The target was a histidine kinase from Flavobacteriaceae, or possibly one domain of it.

Target sequence: MTEQPNLSYIHQLSGGDKNFEEKLLIVLKHELPEEITQYRKNLKKKEFDAASSNIHKIKHKISILGLEKSYKVAEAYEDELREGNDDRAREFEEILRTMLAFIQQT

Starting nanobody: QVQLQESGGGLVQPGGSLRLSCAASGFTFSDYAMYWVRQAPEKGLEWVSTISLSGKYIYYKDSVKGRFTVSRDNAKNTLYLQMNSLKPEDAAQYYCATILFLPGRVGLYRGQGTQVTVSS

Folding the sequences together gives this model.
């Protein structure tokens, strides 16, 4: 089954405090698009160490949105890029598009 | 091991000021957004302020806007809260907090807090 982004961890951590959840989501809505933009820019330039550093920050948002399988993909891709291997770029791009769609609708 | 240590609380008169600090260790501070939360006696935990990892995006609870200023120094792994024009309703135990991913779990981490008391 394909996993989907969700607020289970956010709800659990906030204890049902909707104001806290809302403020966490606002930060994600600002930070994630900027981080993805930098990742795409660095990947296009084949600046793989910089792109790997972008993934490092993005994977924290992956985990907050409950995407545990995608987090493992991001960890592997981060290491592979530092070795010059971008084979997972398409797989990772699909994860990014799913996250962006979710935070825009939320 | 993740450690957050708050300091700078104390007793102040209404209208007074305090500056809280939060020293962070055991994680890469500059990778995470930070939060100030507070708890008054017999009340639940209340969100006060959020600051993004770079400090570029900052949010406040409406009742503290214009009175409180959050900041961070990523080189010193320290989060700050400047509290001006303090009111009796601001009296609480103040905690800094963050949300970290650990292998197999995500967790909210906070320190032991620092007490802010406002009395005439």
């Amino acid at each position: 089954m394909t996993e989907q982004p969700n607020l289970s961890y956010i709800h659990q951590l906030s204890g049902g405090d909707k104001n806290f959840e809302e403020k966490l989501l606002i930060v994600l809505k600002h930070e994630l698009p900027e981080e993805i933009t930098q990742y795409r820019k660095n990947l296009k330039k084949k600046e793989f160490d910089a792109a790997s550093s972008n993934i490092h920050k993005i994977k924290h948002k992956i985990s907050i949105l409950g995407l545990e399988k995608s987090y493992k993909v991001a960890e592997a891709y981060e290491d592979e890029l530092r070795e010059g291997n971008d084979d997972r770029a398409r797989e990772f791009e699909e994860i990014l598009r799913t996250m962006l769609a979710f935070i825009q609708q939320t | 091991q993740v450690q957050l240590q708050e300091s700078g609380g104390g007793l102040v008169q209404p209208g007074g000021s305090l500056r809280l600090s939060c020293a962070a260790s055991g994680f890469t501070f500059s990778d995470y957004a930070m939060y100030w939360v507070r708890q008054a006696p017999e009340k639940g935990l209340e969100w006060v302020s959020t600051i993004s990892l770079s400090g570029k995006y900052i949010y406040y609870k409406d009742s503290v806007k214009g009175r409180f200023t959050v900041s961070r120094d990523n080189a010193k792994n320290t989060l700050y809260l400047q509290m001006n024009s303090l009111k009796p309703e601001d009296a609480a135990q103040y905690y800094c907090a963050t949300i970290l991913f650990l292998p197999g779990r995500v967790g909210l981490y906070r320190g032991q807090g620092t007490q802010v008391t406002v009395s005439s």

Every statement about binding rests on a predicted interface, and neither structures nor outcomes were measured.

The first variant, V106L in the binder's CDR3, left computed binding about the same. Leucine lay against target Y9 as valine had, its extra carbon finding no new partner, while binder T50 lost contact with target V27. The starting design remained the running best.

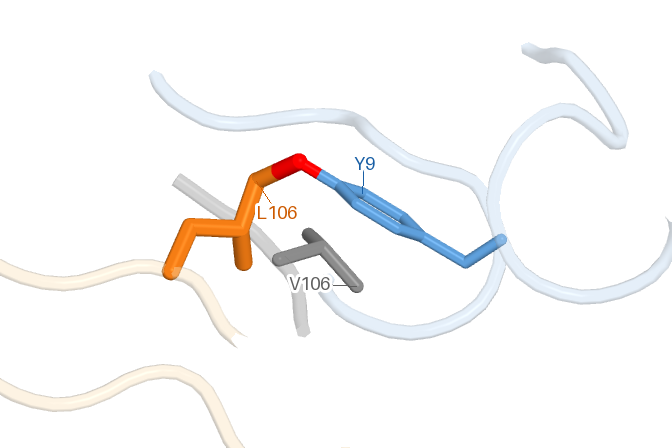
V106L beside target Y9, with the old binder laid onto the new pose, the old side chain gray, the new one orange and the target residue blue. Each close-up shows one of several predicted models, with close polar atoms joined by dashes; some don't hold up in repeat predictions, and the text doesn't count them.

D31Y/Y57H, spanning CDR1 and CDR2, was predicted to weaken binding. Binder D31 had hydrogen-bonded to target H56 and touched H60, while binder Y57 had rested on target H30 and E34, hydrogen-bonding to the latter. The variant could not be placed reliably, and the two changes could not be judged separately.

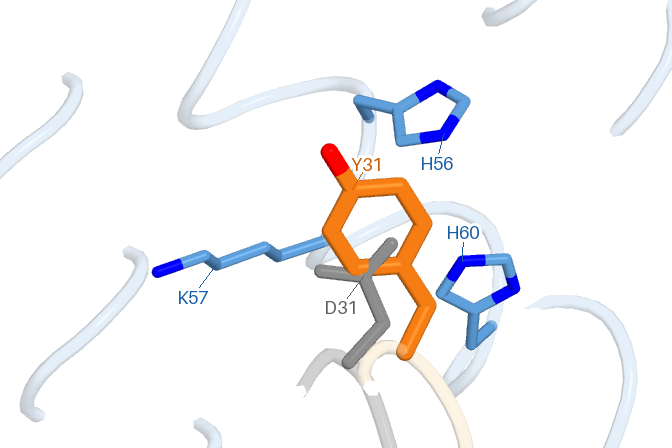
D31Y with target H56, K57 and H60.

Computed binding also went down with I99M in CDR3. The branched isoleucine had made a hydrophobic contact with target L13. A flexible methionine may have fitted less snugly, but its pose was too uncertain to tell.

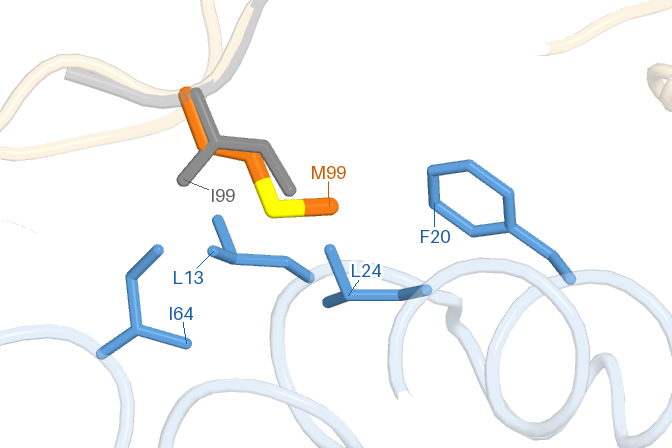
I99M laid onto the earlier design's pose, with target L13, F20, L24 and I64.

L53Y/F101R was predicted to strengthen binding greatly and became the running best. In CDR2, Y53 kept leucine's packing against target E31 and K57, gave up a backbone hydrogen bond to E31, and reached E35 with both packing and a hydrogen bond. In CDR3, phenylalanine had simply rested on target S63 and Y71, whereas arginine stayed against Y71, hydrogen-bonded to S63 and formed a salt bridge with E68. Both changes thus gave acidic target residues a polar partner. Elsewhere, binder D31 gained a salt bridge to target K57, binder L108 met target F20, and the binder's hydrogen bond to target H60 passed from Y32 to the I99 backbone.

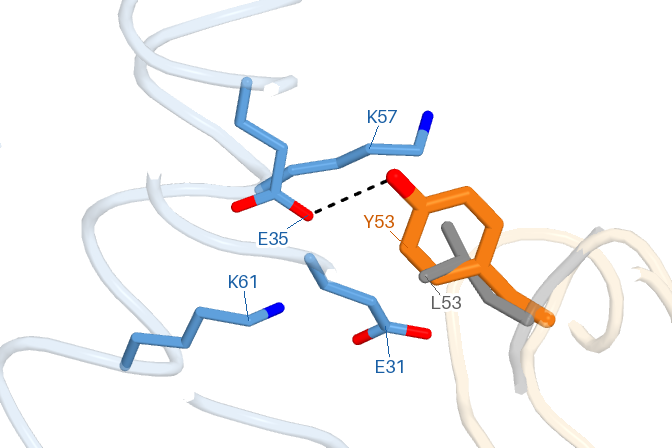
L53Y with target E31, E35, K57 and K61.

With Y53L/K56R, computed binding fell sharply. The restored leucine regained its backbone bond to target E31 but lost E35 and K57, while arginine preserved lysine's salt bridge to target E34. This pointed to position 53 as the likelier cause, although neither change was made alone.

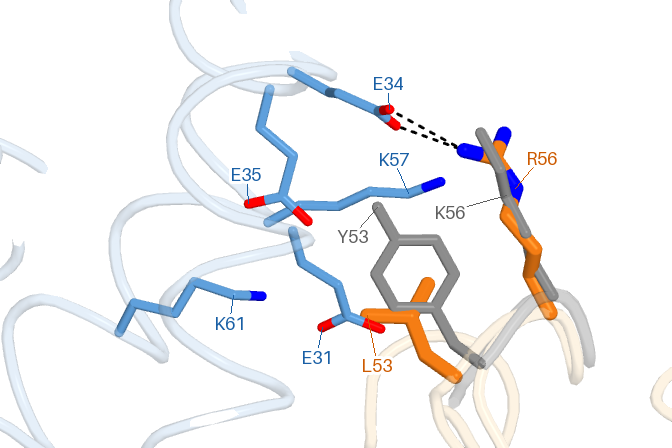
Y53L/K56R with target E31, E34, E35 and K57.

R101Y was predicted to be very harmful. Tyrosine still lay against target Y71, but the hydrogen bond to S63 and the salt bridge to E68 disappeared, as did the backbone bond from binder I99 to target H60. A neutral ring apparently could not replace a charge here.

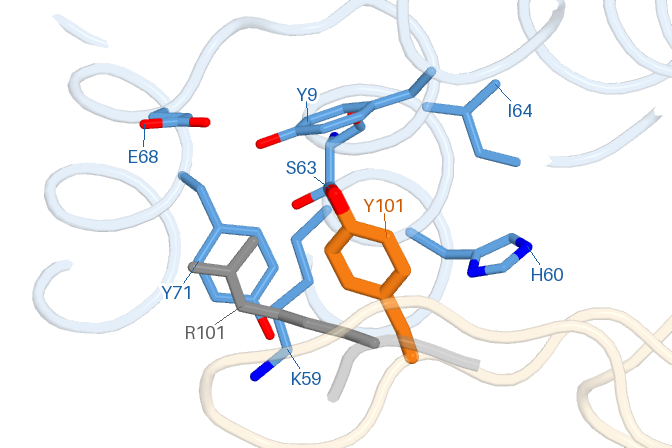
R101Y with target H60, S63, E68 and Y71.

Y57T in CDR2 was predicted to impair binding. The short threonine touched target H30 but lacked tyrosine's packing and hydrogen bond with E34, suggesting that reach mattered. Binder K56 also lost its salt bridge to target E34, and binder Y35 and L108 left target F20, with L108 moving to target L13.

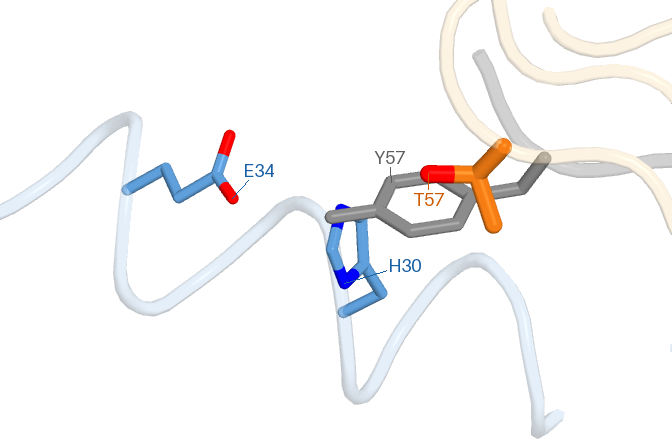
Y57T with target H30 and E34.

R105L in CDR3 sent computed binding steeply down. Neither side chain made a lasting contact with the target, so the contacts did not explain the loss. An effect on loop shape or overall charge was possible.

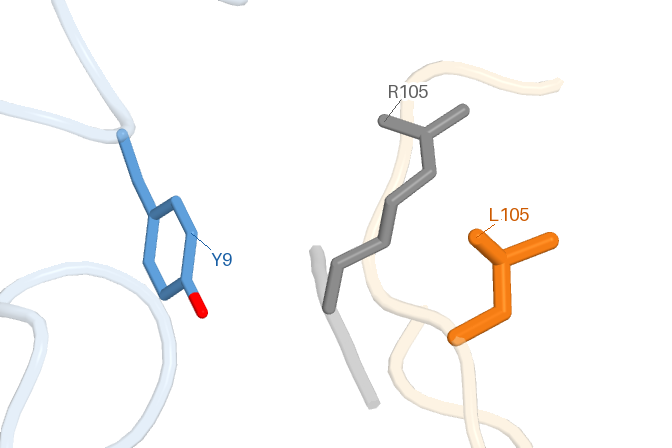
R105L with target Y9.

R101W was predicted to weaken binding. Tryptophan leaned on target H60 and S63, in place of arginine's bonds to S63 and E68 and its contact with Y71. Binder A33 gained contact with target V27, but binder I99 lost its backbone bond, and binder Y35 and L108 parted from target F20. Extra aromatic surface seemed a poor trade for the salt bridge.

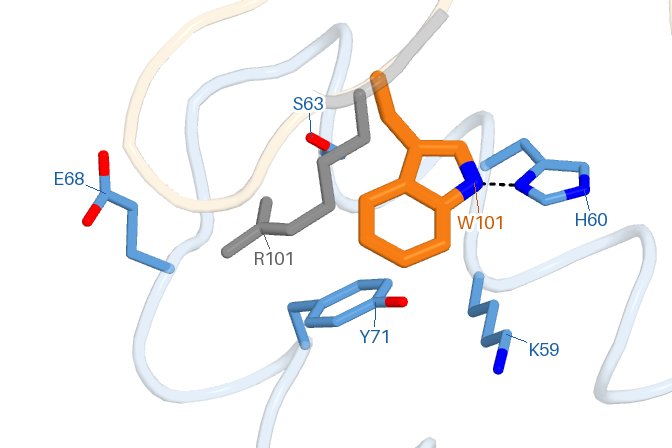
R101W with target H60, S63, E68 and Y71.

Y59Q in CDR2 was predicted to be harmless but brought no gain, and it was not kept. Tyrosine had covered target K23, I26 and V27 and hydrogen-bonded to H30, whereas glutamine only grazed K23 and I26. Binder Y57 picked up target I26, perhaps in compensation. The bonds from binder K56 and Y57 to target E34 also vanished, which suggested that their loss alone did not account for the Y57T result.

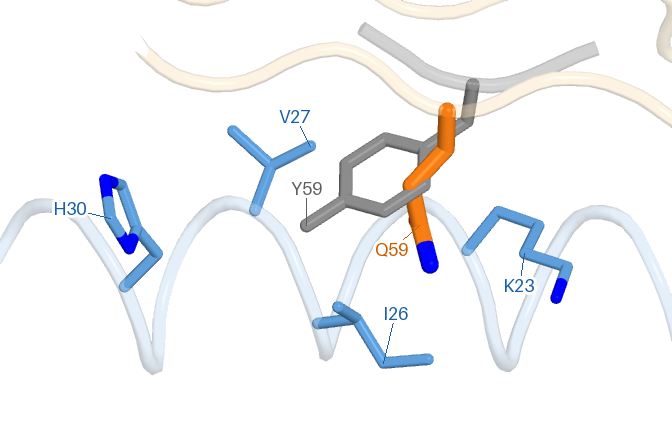
Y59Q with target K23, I26, V27 and H30.

Computed binding went down with R101M. Methionine, long and flexible like arginine but uncharged, only rested against target S63, with no hold on E68 or Y71. Among other shifts, binder I99 lost its backbone bond to target H60 and its contact with I64.

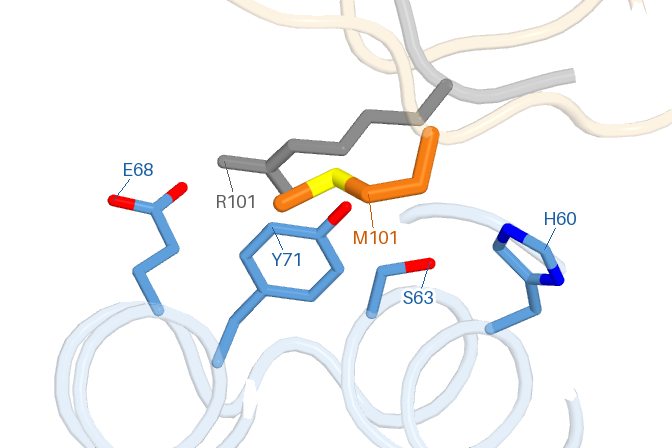
R101M with target H60, S63, E68 and Y71.

R101Q was predicted to impair binding severely. Glutamine retained the hydrogen bond to target S63 and the contact with Y71, losing only the salt bridge to E68. Every replacement of R101 lacked that bridge and lowered computed binding, so the positive charge was probably the key feature. The contacts did not explain why the penalties differed in size.

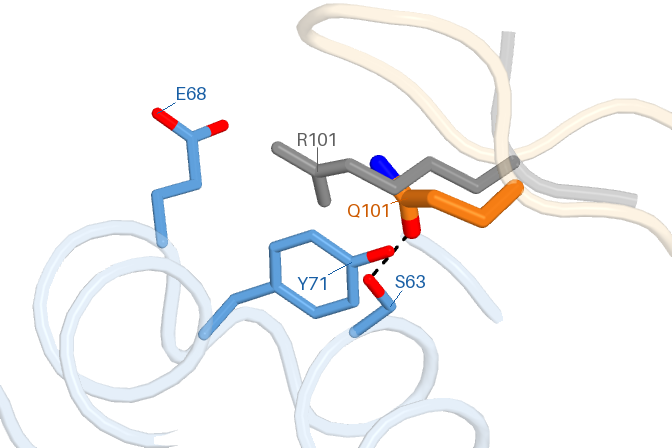
R101Q with target S63, E68 and Y71.

In CDR1, Y35I was predicted to be harmful. Isoleucine touched target F20 and L24 as tyrosine had, but binder L108 moved from target F20 to L13, and the binder's hydrogen bond to target H60 returned from I99 to Y32. The smaller side chain may have supported the surrounding packing less well.

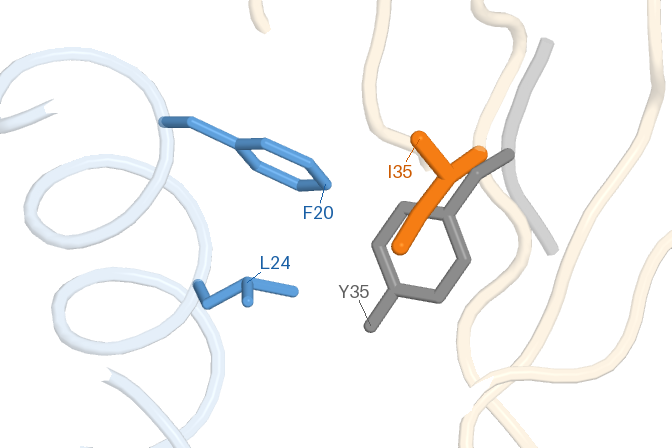
Y35I with target F20 and L24.

V106L, now made on the L53Y/F101R background, was predicted to improve binding and joined the running best. Valine had touched target Y9 and S63, and leucine added L13 and I64, although binder I99 gave up its own contact with I64. In the starting design the same change had reached only Y9, so its value seemed to depend on how the rest of the interface positioned CDR3.

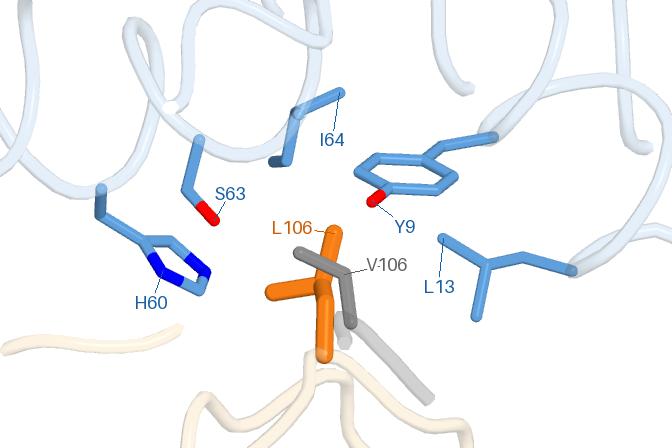
V106L with target Y9, L13, S63 and I64.

I99F brought a large drop in computed binding. Phenylalanine kept the contacts with target L13 and L24 but lost the backbone bond to H60. Binder W47, Y59 and L108 also let go of target D17, K23 and F20, respectively. Together with I99M, this suggested that the site suited a compact, branched side chain and that hydrophobicity alone was not enough.

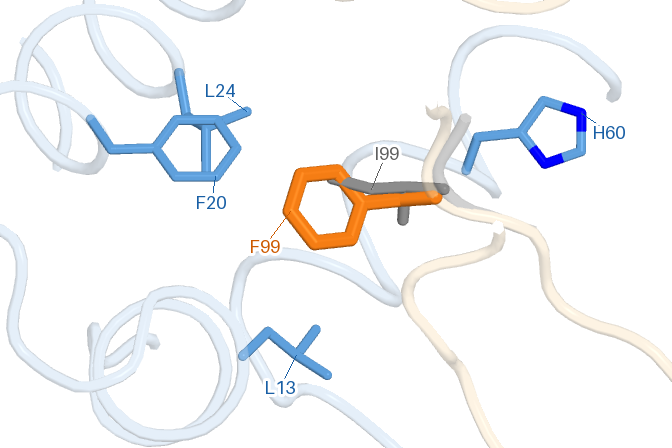
I99F with target L13, F20, L24 and H60.

Y32F in CDR1 was predicted to weaken binding. Both rings lay against target H60, and the removed hydroxyl had made no hydrogen bond to the target in the running best. Other contacts rearranged around target E31 and H60 without clearly explaining the result.

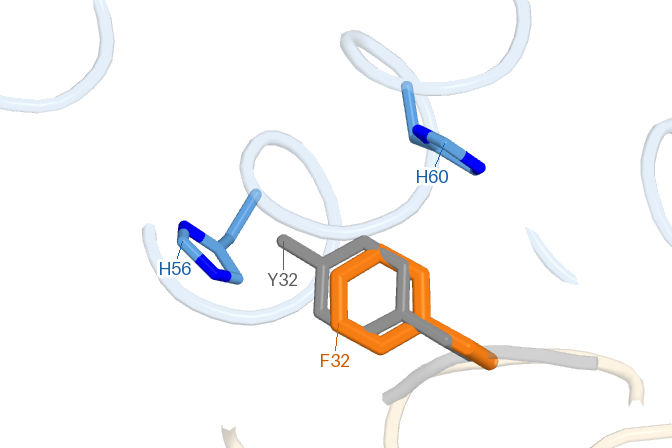
Y32F with target H56 and H60.

With the neighboring change A33S, computed binding went up, and the variant became the running best. Alanine had made no persistent target contact, and serine only brushed target V27. Binder Y53 ceased packing against target E35 but kept its hydrogen bond. These small differences left the gain unexplained.

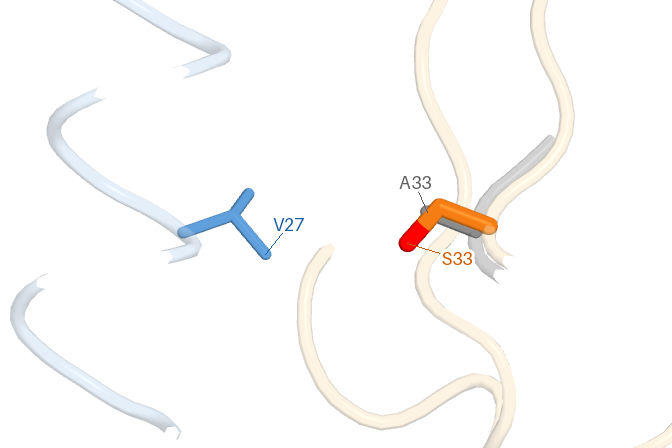
A33S with target V27.

Y35W/Y53H was predicted to impair binding. Tryptophan added target K23 to the existing F20 and L24 contacts. Histidine kept the hydrogen bond to target E35 and gained a backbone bond to E31, but no longer lay against K57. Either extra bulk at binder position 35 or the smaller ring at 53 could have been responsible.

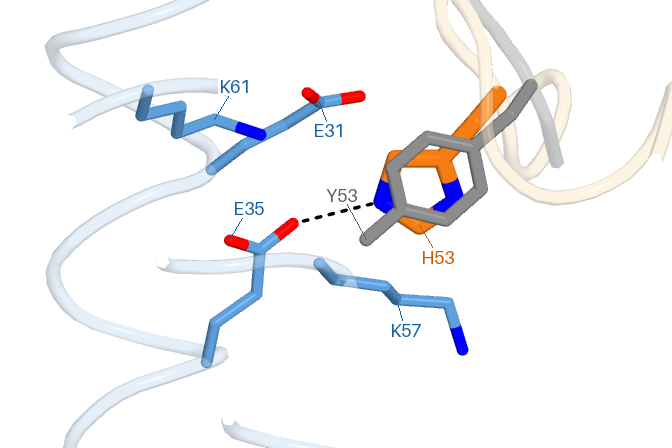
Y53H with target E31, E35, K57 and K61.

The best design overall was A33S/L53Y/F101R/V106L, with a confidently modelled interface and computed binding far above that of the start.

Final sequence: QVQLQESGGGLVQPGGSLRLSCAASGFTFSDYSMYWVRQAPEKGLEWVSTISYSGKYIYYKDSVKGRFTVSRDNAKNTLYLQMNSLKPEDAAQYYCATILRLPGRLGLYRGQGTQVTVSS

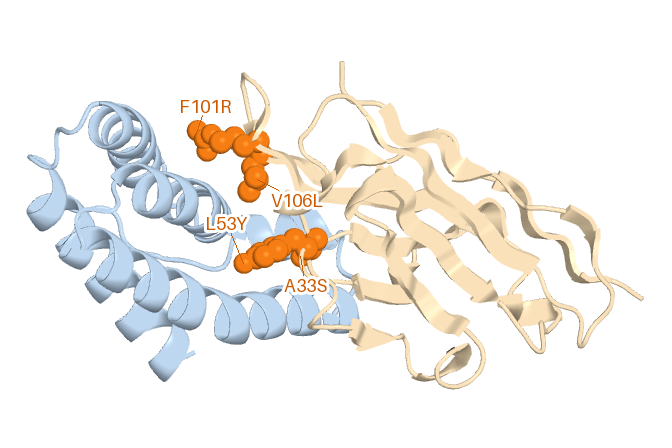
The final complex, with the target pale blue, the binder pale orange and the side chains that differ from the start as orange spheres.

The predictions favored a binder that paired polar side chains with the target's acidic residues and fitted its hydrophobic surface closely. The clearest preference was for arginine at binder position 101, opposite target E68. Tyrosine at 53, spanning target E31, E35 and K57, also appeared favorable, though it was never varied alone. The hydrophobic surface around target Y9, L13, F20, L24 and I64 was best served by binder I99, L106 and Y35. The predictions also preferred binder Y57 against target H30 and E34 and, for less evident reasons, binder Y32, S33 and R105, while position 59 tolerated glutamine. They disfavored neutral residues at 101, methionine or phenylalanine at 99, smaller side chains at 35 and 57, removal of the hydroxyl at 32, and leucine at 105.